Nanobody design against a DUF1902 domain-containing protein

Target, a DUF1902 domain-containing protein from Comamonadaceae: MVNVIRPNFNRTPPFVAEVVFDAESGMWVASCDALCVATEAPSYEAVISRFWEVAPEIAAANGISFDENSRVEFRHIEDANTRKAL

Starting nanobody, numbered sequentially along the chain: QVQLVESGGGLVQAGGSLRLSCAASESIFSDYPIGWFRQAPGPEREFVATILSGSGRTYYRNSVKGRFTISRDNAKNTVYLQMNNMKPEDTAVYYCAAGKHFVGNPAGLWDYWGQGTQVTVSS

Backbone model:
Amino acid sequence: MVNVIRPNFNRTPPFVAEVVFDAESGMWVASCDALCVATEAPSYEAVISRFWEVAPEIAAANGISFDENSRVEFRHIEDANTRKAL
Amino acid sequence: QVQLVESGGGLVQAGGSLRLSCAASESIFSDYPIGWFRQAPGPEREFVATILSGSGRTYYRNSVKGRFTISRDNAKNTVYLQMNNMKPEDTAVYYCAAGKHFVGNPAGLWDYWGQGTQVTVSS
């Protein structure tokens, strides 16, 4: 039996935030189920900025560990039809 | 002033359906995400669903996905919560709320609240 205590820094994977463009409204939407966050803005840069503005406060209020060392992977997938709607 | 008014609560048998309505003032409806929270006997209001004002995208608590649907009627400035296949654990006072462009709990981050409507699901 091996009794080893090690820091476990690699067990906290980055949060995944989905980013989509809603062509009907012209809004960019960023959401992360694990943080209970969803927000929208008129541009890609604005929605990423707003996500970082609101996510720490929402996570803290929901008892979810999220701080300045937490990582977020922003996933946005496009095809030719998405670009036409922009 | 009253800016959000819930209606449609009541008593329903398990497996049944109800539709809640949240009538909103024009300014709230056009500018704010609107969501539903519920409070059973216990300490906190829990998030149920939200709909974003611009995109109309919807977000749900996991325990209600597939059973509840939130929607908007822009002509009536009204948000609906259609609750299907209801279970005794859905028994609560349901609150309509409007807030900044985000989803989730806590209730303190939502700026406007209705007065609540009781939903009771009997077994």

All structures and binding effects here are computed predictions, not experimental findings.

Round 1. We begin with S55G/R57L in the binder's CDR2. Ser55 rests against target Asp22 and hydrogen-bonds to target Glu40 through backbone and side chain, while Arg57 lies on target Val29. The predicted call is reduced binding, so the starting design remains the baseline. The variant cannot be placed reliably. Losing a hydroxyl and a positive charge beside acidic target residues is a plausible cost.

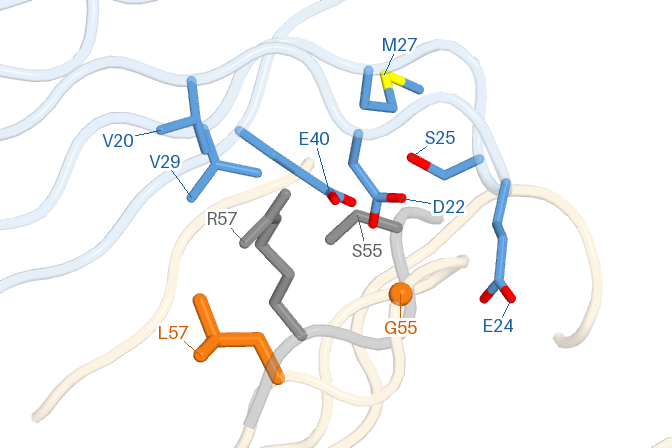
S55G/R57L near target Asp22, Val29 and Glu40, with old side chains in gray, new ones in orange and target residues in blue. The close-ups each come from a single predicted structure, whose polar contacts are dashed; the text goes by what most predictions agree on, which may be fewer bonds.

Round 2. G54R/S55H/F102V alters both contacting loops. Binder Gly54 and Ser55 hydrogen-bond to target Glu40, and Phe102 in CDR3 sits on Val54 and Ile58 of the target helix. The predicted change in binding is a decrease, and the baseline stands. No dependable pose emerges. Valine may cover the helix too little, or the larger CDR2 side chains may fit poorly.

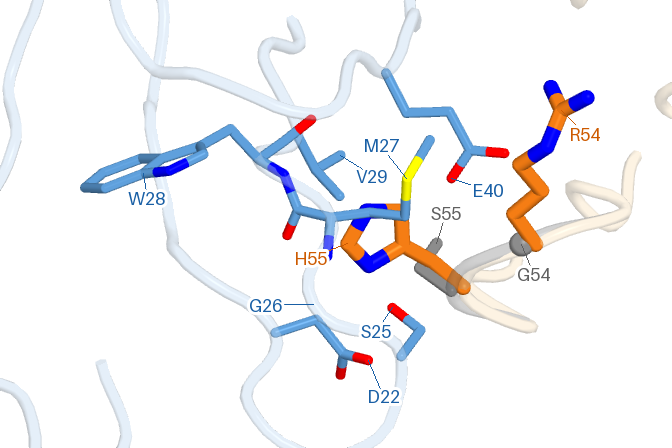
G54R and S55H, overlaid on the baseline pose, near target Asp22, Met27 and Glu40.

Round 3. In L52R/V103F, binder Leu52 starts out against target Glu40, while Val103 touches target Ala38 and pairs with it backbone to backbone. The variant is predicted to underperform the baseline by a wide margin and is dropped. Its placement is uncertain, but a bulky ring could obstruct the close approach that backbone pairing needs.

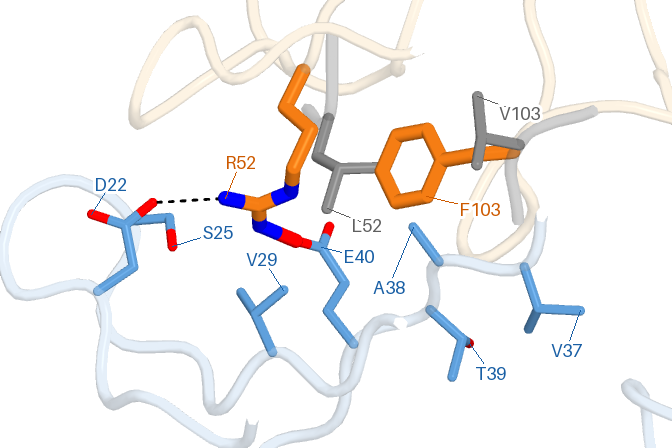
L52R/V103F near target Val29, Ala38 and Glu40.

Round 4. S53T/S55N changes two CDR2 serines. Binder Ser53 only grazes target Glu40, whereas Ser55 hydrogen-bonds to it. The prediction is weaker binding, and neither mutation is kept. There is no trustworthy pose to inspect. Both replacements are polar but larger, which suggests that polarity alone is not enough here.

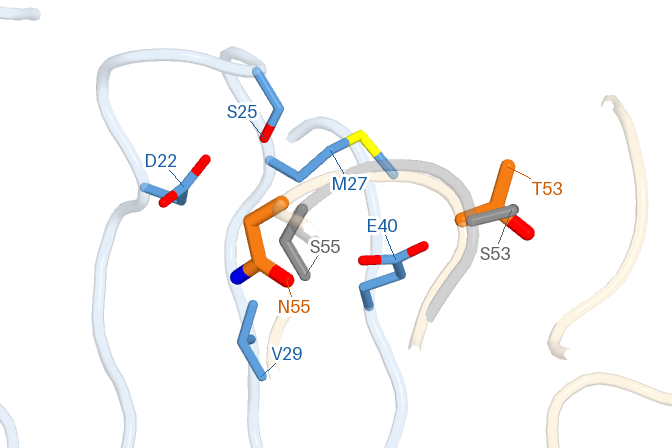
S53T/S55N, overlaid on the baseline pose, near target Asp22 and Glu40.

Round 5. S55P/F102I/V103I replaces the binder's serine at target Glu40, its ring on the target helix and its valine at target Ala38. Predicted binding goes down, leaving the baseline unchanged. The binding geometry is unresolved. Proline has neither a hydroxyl nor a backbone NH, so it probably cannot engage Glu40 as serine does, though the isoleucines may also contribute.

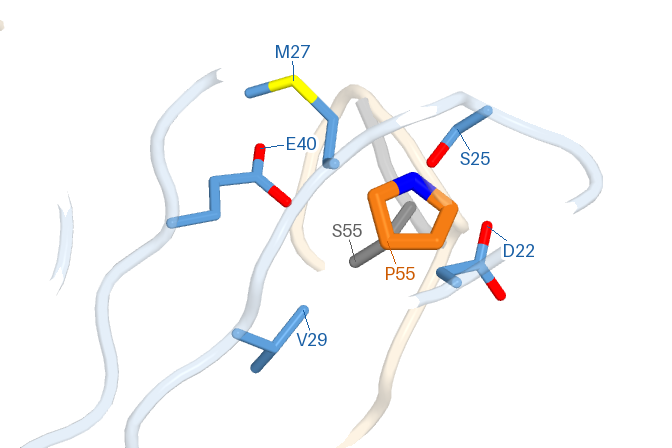
S55P, overlaid on the baseline pose, near target Asp22 and Glu40.

Round 6. L52K/Y59M concerns binder Leu52, beside target Glu40, and Tyr59, which lies across target strand residues Ser31 and Ala38. The variant falls far short of the baseline in the prediction and is discarded. The model gives no clear pose. As in round 3, a positive charge at binder position 52 brings no evident reward despite the nearby glutamate, perhaps because nonpolar packing matters more.

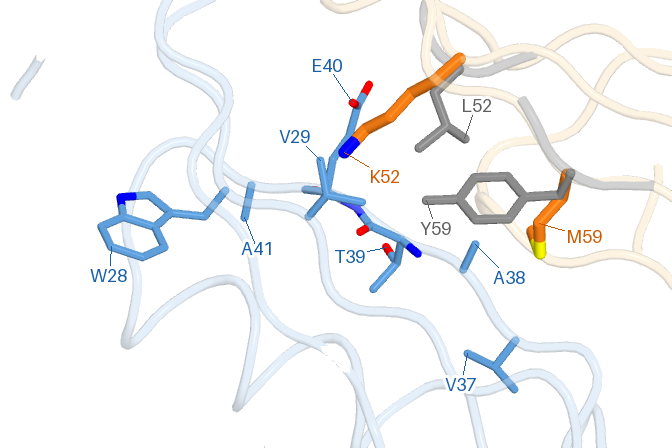
L52K/Y59M, overlaid on the baseline pose, near target Val29, Ala38 and Glu40.

Round 7. F102Q/V103N/P106L changes the CDR3 residues that touch, respectively, target Val54 and Ile58, target Ala38, and target Ala61. The call is a predicted loss of binding, so we keep the baseline. With no reliable pose, we can only infer that two amides may be a poor exchange for side chains covering a nonpolar surface.

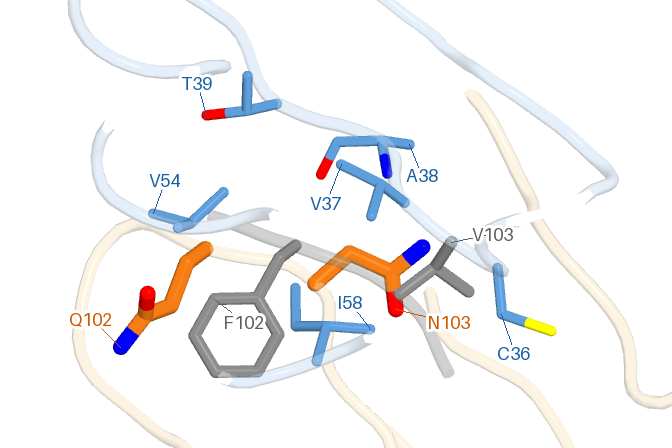
F102Q and V103N near target Ala38, Val54 and Ile58.

Round 8. S55I/R57G returns to binder Ser55, at target Asp22 and Glu40, and binder Arg57, on target Val29. The predicted change is a large decrease, and the pair is rejected. The variant has no well-defined position on the target. Isoleucine would put a hydrocarbon beside two carboxylates, and glycine would leave Val29 uncovered; either could be costly.

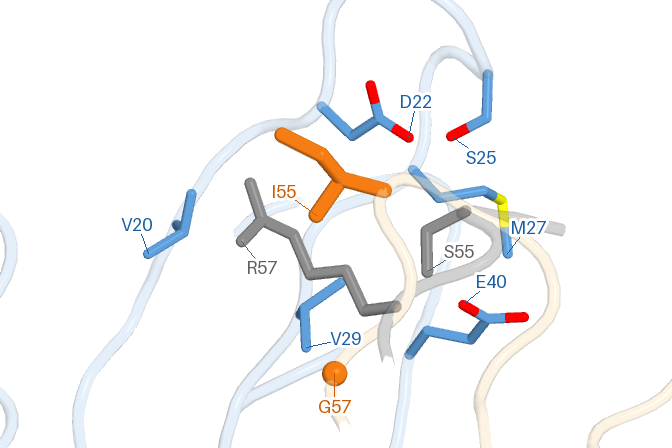
S55I/R57G near target Asp22, Val29 and Glu40.

Round 9. R57T/V103P replaces binder Arg57, which covers target Val29, and Val103, which pairs with the backbone of target Ala38. The variant is expected to underperform the baseline and is set aside. Its pose is uncertain. Proline removes a backbone donor and restricts the loop, which may disrupt the pairing, and threonine lacks arginine's reach.

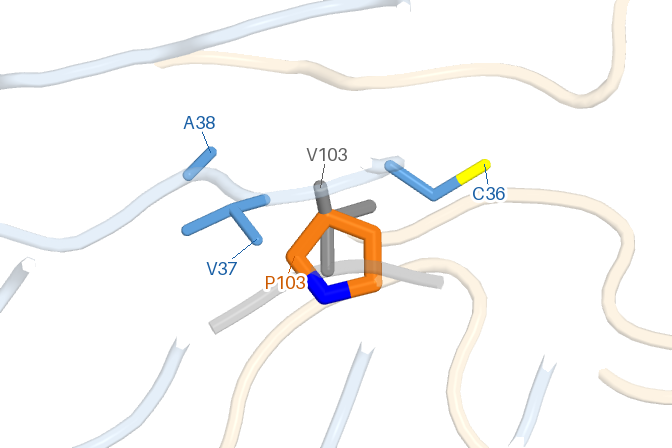
V103P near target Cys36, Val37 and Ala38.

Round 10. G104S/N105Y/P106N rewrites a stretch of CDR3. Binder Gly104 only brushes target Cys36, Asn105 makes slight contact with target Ile58 and Asn62, and Pro106 rests on target Ala61. The predicted call is enhanced binding, and this becomes the baseline. Ser104 hydrogen-bonds to the backbone of Cys36, Tyr105 lies against that residue, and Asn106 hydrogen-bonds to Asn62 and the Ala61 backbone. Binder Lys100 also gains a salt bridge to target Glu57, and Phe102 reaches target Val37 and Thr39. A loosely engaged segment seems to have become anchored, though no single mutation can be credited.

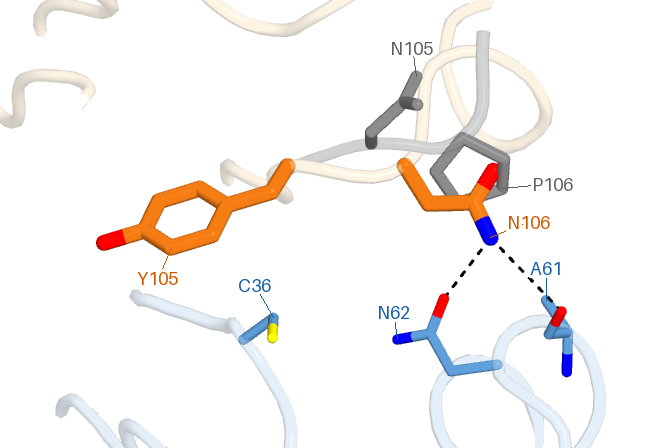
N105Y and P106N near target Cys36, Ala61 and Asn62, with the old binder overlaid on the new pose.

Round 11. G54H/V103T involves binder Gly54, whose backbone bonds to target Glu40, and Val103, paired with target Ala38. Predicted binding increases, and both mutations carry forward. The backbone bonds survive. His54 adds packing against target Met27 and Glu40, while Thr103, shaped much like valine, bonds to the Ala38 backbone through its hydroxyl. Binder Leu52 gains contact with Ala38 and Ser53 bonds to Glu40, although Phe102 leaves target Thr39. The likely benefit is adding contacts while preserving the existing ones along the backbone.

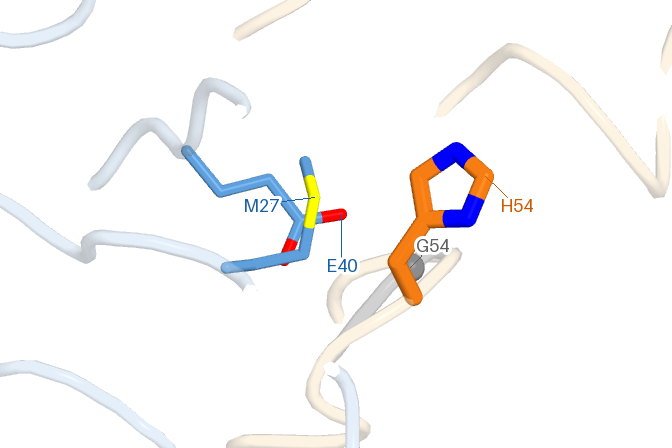
G54H near target Met27 and Glu40.

Round 12. F102K/S104N changes binder Phe102, seated on target Val37, Val54 and Ile58, and Ser104, which now only skims target Cys36. The variant is predicted to trail the baseline badly and is dropped. Lys102 still touches Val54 and Ile58 and forms a salt bridge with target Glu57, but loses Val37. Asn104 meets Ile58. Meanwhile binder Lys100 loses its own bridge to Glu57, and Leu52 leaves target Ala38. One bridge thus replaces another, probably at the expense of aromatic packing.

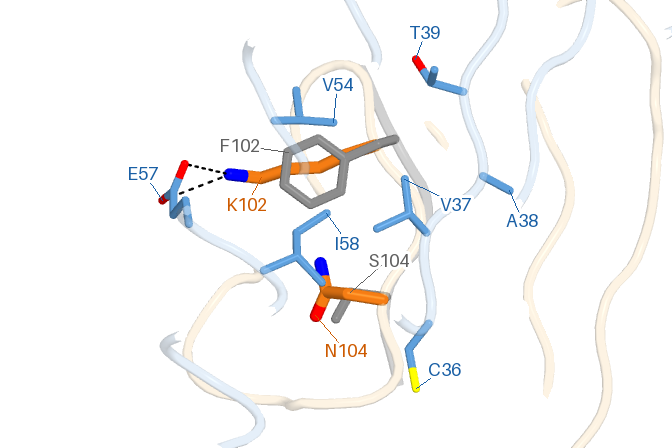
F102K/S104N near target Val37, Val54, Glu57 and Ile58.

Round 13. H54F/F102Y exchanges two rings: binder His54, on target Met27 and Glu40, and binder Phe102, on target Val37, Val54 and Ile58. The prediction is stronger binding, giving a new baseline. Phe54 keeps the histidine's contacts, and Tyr102 keeps the phenylalanine's while also touching and hydrogen-bonding to target Glu57. Binder Arg57 gains a salt bridge to target Asp22, although the Lys100 bridge and the Ser53 side-chain bond disappear. Tyrosine may suit a nonpolar patch with an acidic rim, and phenylalanine may suit methionine, but their shares are unknown.

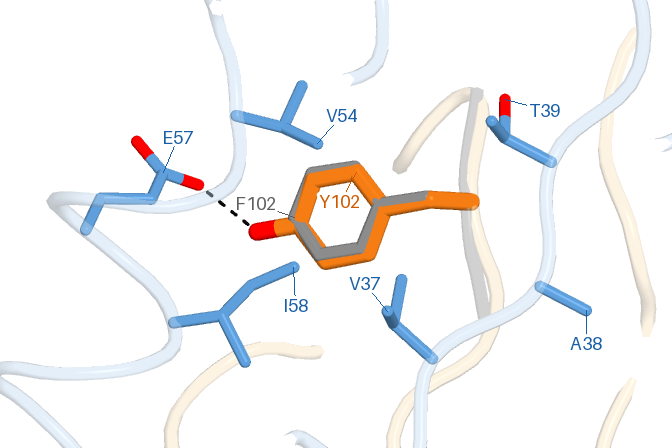
F102Y near target Val37, Val54, Glu57 and Ile58.

Round 14. F54H/R57Y/Y105N alters binder Phe54 at target Met27 and Glu40, Arg57 at target Asp22 and Val29, and Tyr105 at target Cys36. Predicted binding is essentially unchanged, so the baseline stays. His54 adds a side-chain bond to Glu40, and Asn105 still touches Cys36. Tyr57 gives up the salt bridge but spreads over target Val29, Ser31 and Ala38, hydrogen-bonding to Ser31, while binder Tyr59 loses Ala38. The gains and losses may simply cancel.

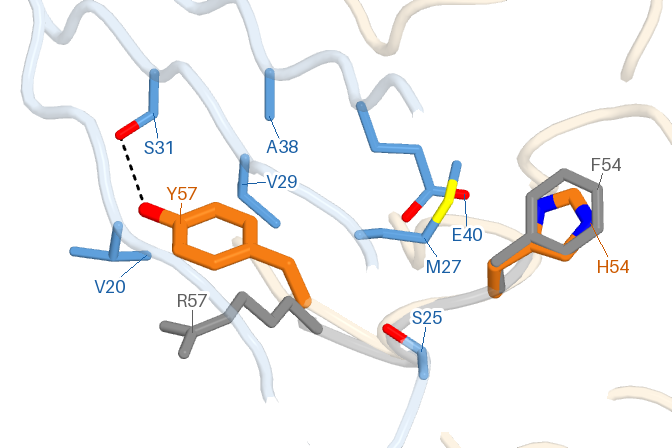
F54H and R57Y near target Met27, Val29, Ser31, Ala38 and Glu40.

Round 15. S53G/F54H/R57Y repeats two of those mutations and also changes binder Ser53, whose backbone bonds to target Glu40. The variant is predicted to underperform the baseline and is not kept. Tyr57 makes the same contacts as in round 14, but Gly53 scarcely reaches Glu40, and His54 lacks its side-chain bond. Glycine may loosen the loop's grip, although the two variants also differ at binder position 105.

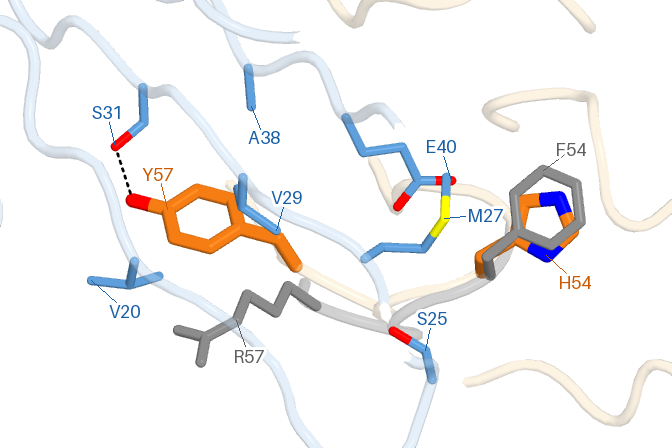
F54H and R57Y near target Met27, Val29, Ser31 and Glu40.

Round 16. S55N/L109N replaces binder Ser55, at target Asp22 and Glu40, and CDR3 Leu109, now lying on target Ile58 and Ala61. The predicted call is sharply reduced binding, and the baseline holds. No credible pose is found. Asparagine may fit poorly at position 55, as round 4 suggested, and it is a weak substitute for leucine on a nonpolar helix face.

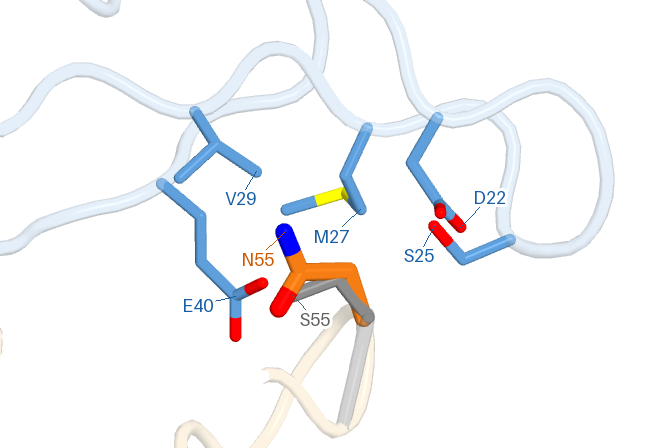
S55N, overlaid on the baseline pose, near target Asp22 and Glu40.

Round 17. S53A/L109K takes up binder Ser53, backbone-bonded to target Glu40, and Leu109, on target Ile58 and Ala61. The expected change in binding is a decrease, so neither mutation stays. Ala53 preserves the backbone bond, and Lys109 keeps the helix contacts while adding a salt bridge to target Glu57. However, binder Arg57 loses its bridge to target Asp22, and Leu52 leaves target Ala38. Those losses may matter, but the contacts do not clearly explain the result.

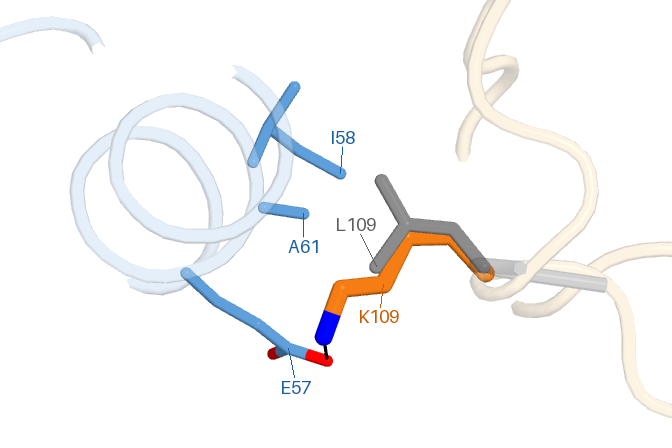
L109K near target Glu57, Ile58 and Ala61.

Round 18. R57K/S104D changes binder Arg57, which bridges to target Asp22 and covers Val29, and Ser104, in marginal contact with target Cys36. The variant is predicted to fall far below the baseline and is rejected. Lys57 keeps Val29 but not the salt bridge. Asp104 hydrogen-bonds to target Asn62, while binder Tyr102 loses its bond to target Glu57 and His101 leaves target Arg50. Lysine may not reproduce arginine's geometry, and an extra negative charge may be unwelcome on this acidic surface.

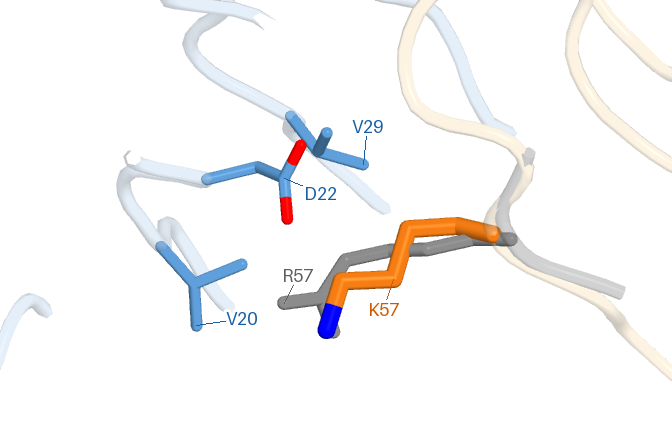
R57K near target Val20, Asp22 and Val29.

The best design overall comes from round 13 and carries G54F/F102Y/V103T/G104S/N105Y/P106N. It is predicted to bind far better than the starting nanobody, with a confidently modelled interface.

Final sequence: QVQLVESGGGLVQAGGSLRLSCAASESIFSDYPIGWFRQAPGPEREFVATILSFSGRTYYRNSVKGRFTISRDNAKNTVYLQMNNMKPEDTAVYYCAAGKHYTSYNAGLWDYWGQGTQVTVSS

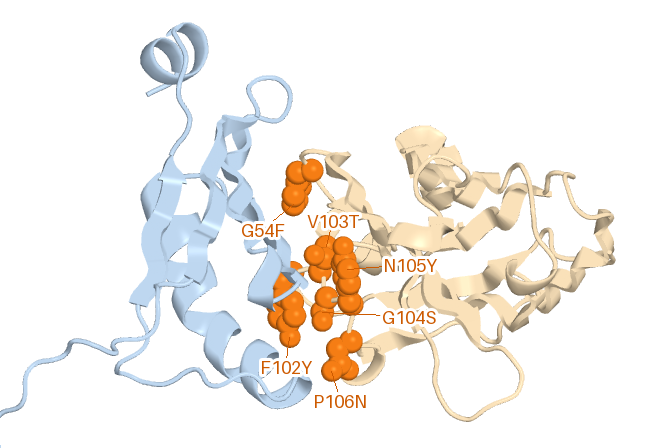
The whole final complex, with the target in pale blue, the binder in pale orange and side chains that differ from the start as orange spheres.

What does this target want from a binder? Since mutations always come in groups, each preference is an inference. In CDR2, the predictions favor a loop whose backbone holds target Glu40, with serines at binder positions 53 and 55 and a ring at 54 against target Met27. Leu52 and Tyr59 cover target Ala38. Arg57 spans target Asp22 and Val29, though tyrosine there is tolerated in one combination.

In CDR3, the predictions favor backbone bonds from binder His101 to target Thr39 and from position 103 to target Ala38, where a compact threonine adds its hydroxyl. Position 102 does best with an aromatic ring on target Val37, Val54 and Ile58, particularly a tyrosine that reaches target Glu57. A small residue at 104, Tyr105 on target Cys36, Asn106 at target Ala61 and Asn62, and a nonpolar Leu109 on the helix complete the interface.

The predictions argue against replacing binder Ser55, removing the ring at 102, putting proline or extra bulk at 103, or placing asparagine or aspartate at 104. They also discourage trading nonpolar side chains at 52, 102 or 109 for positive charges merely because a target glutamate is close by.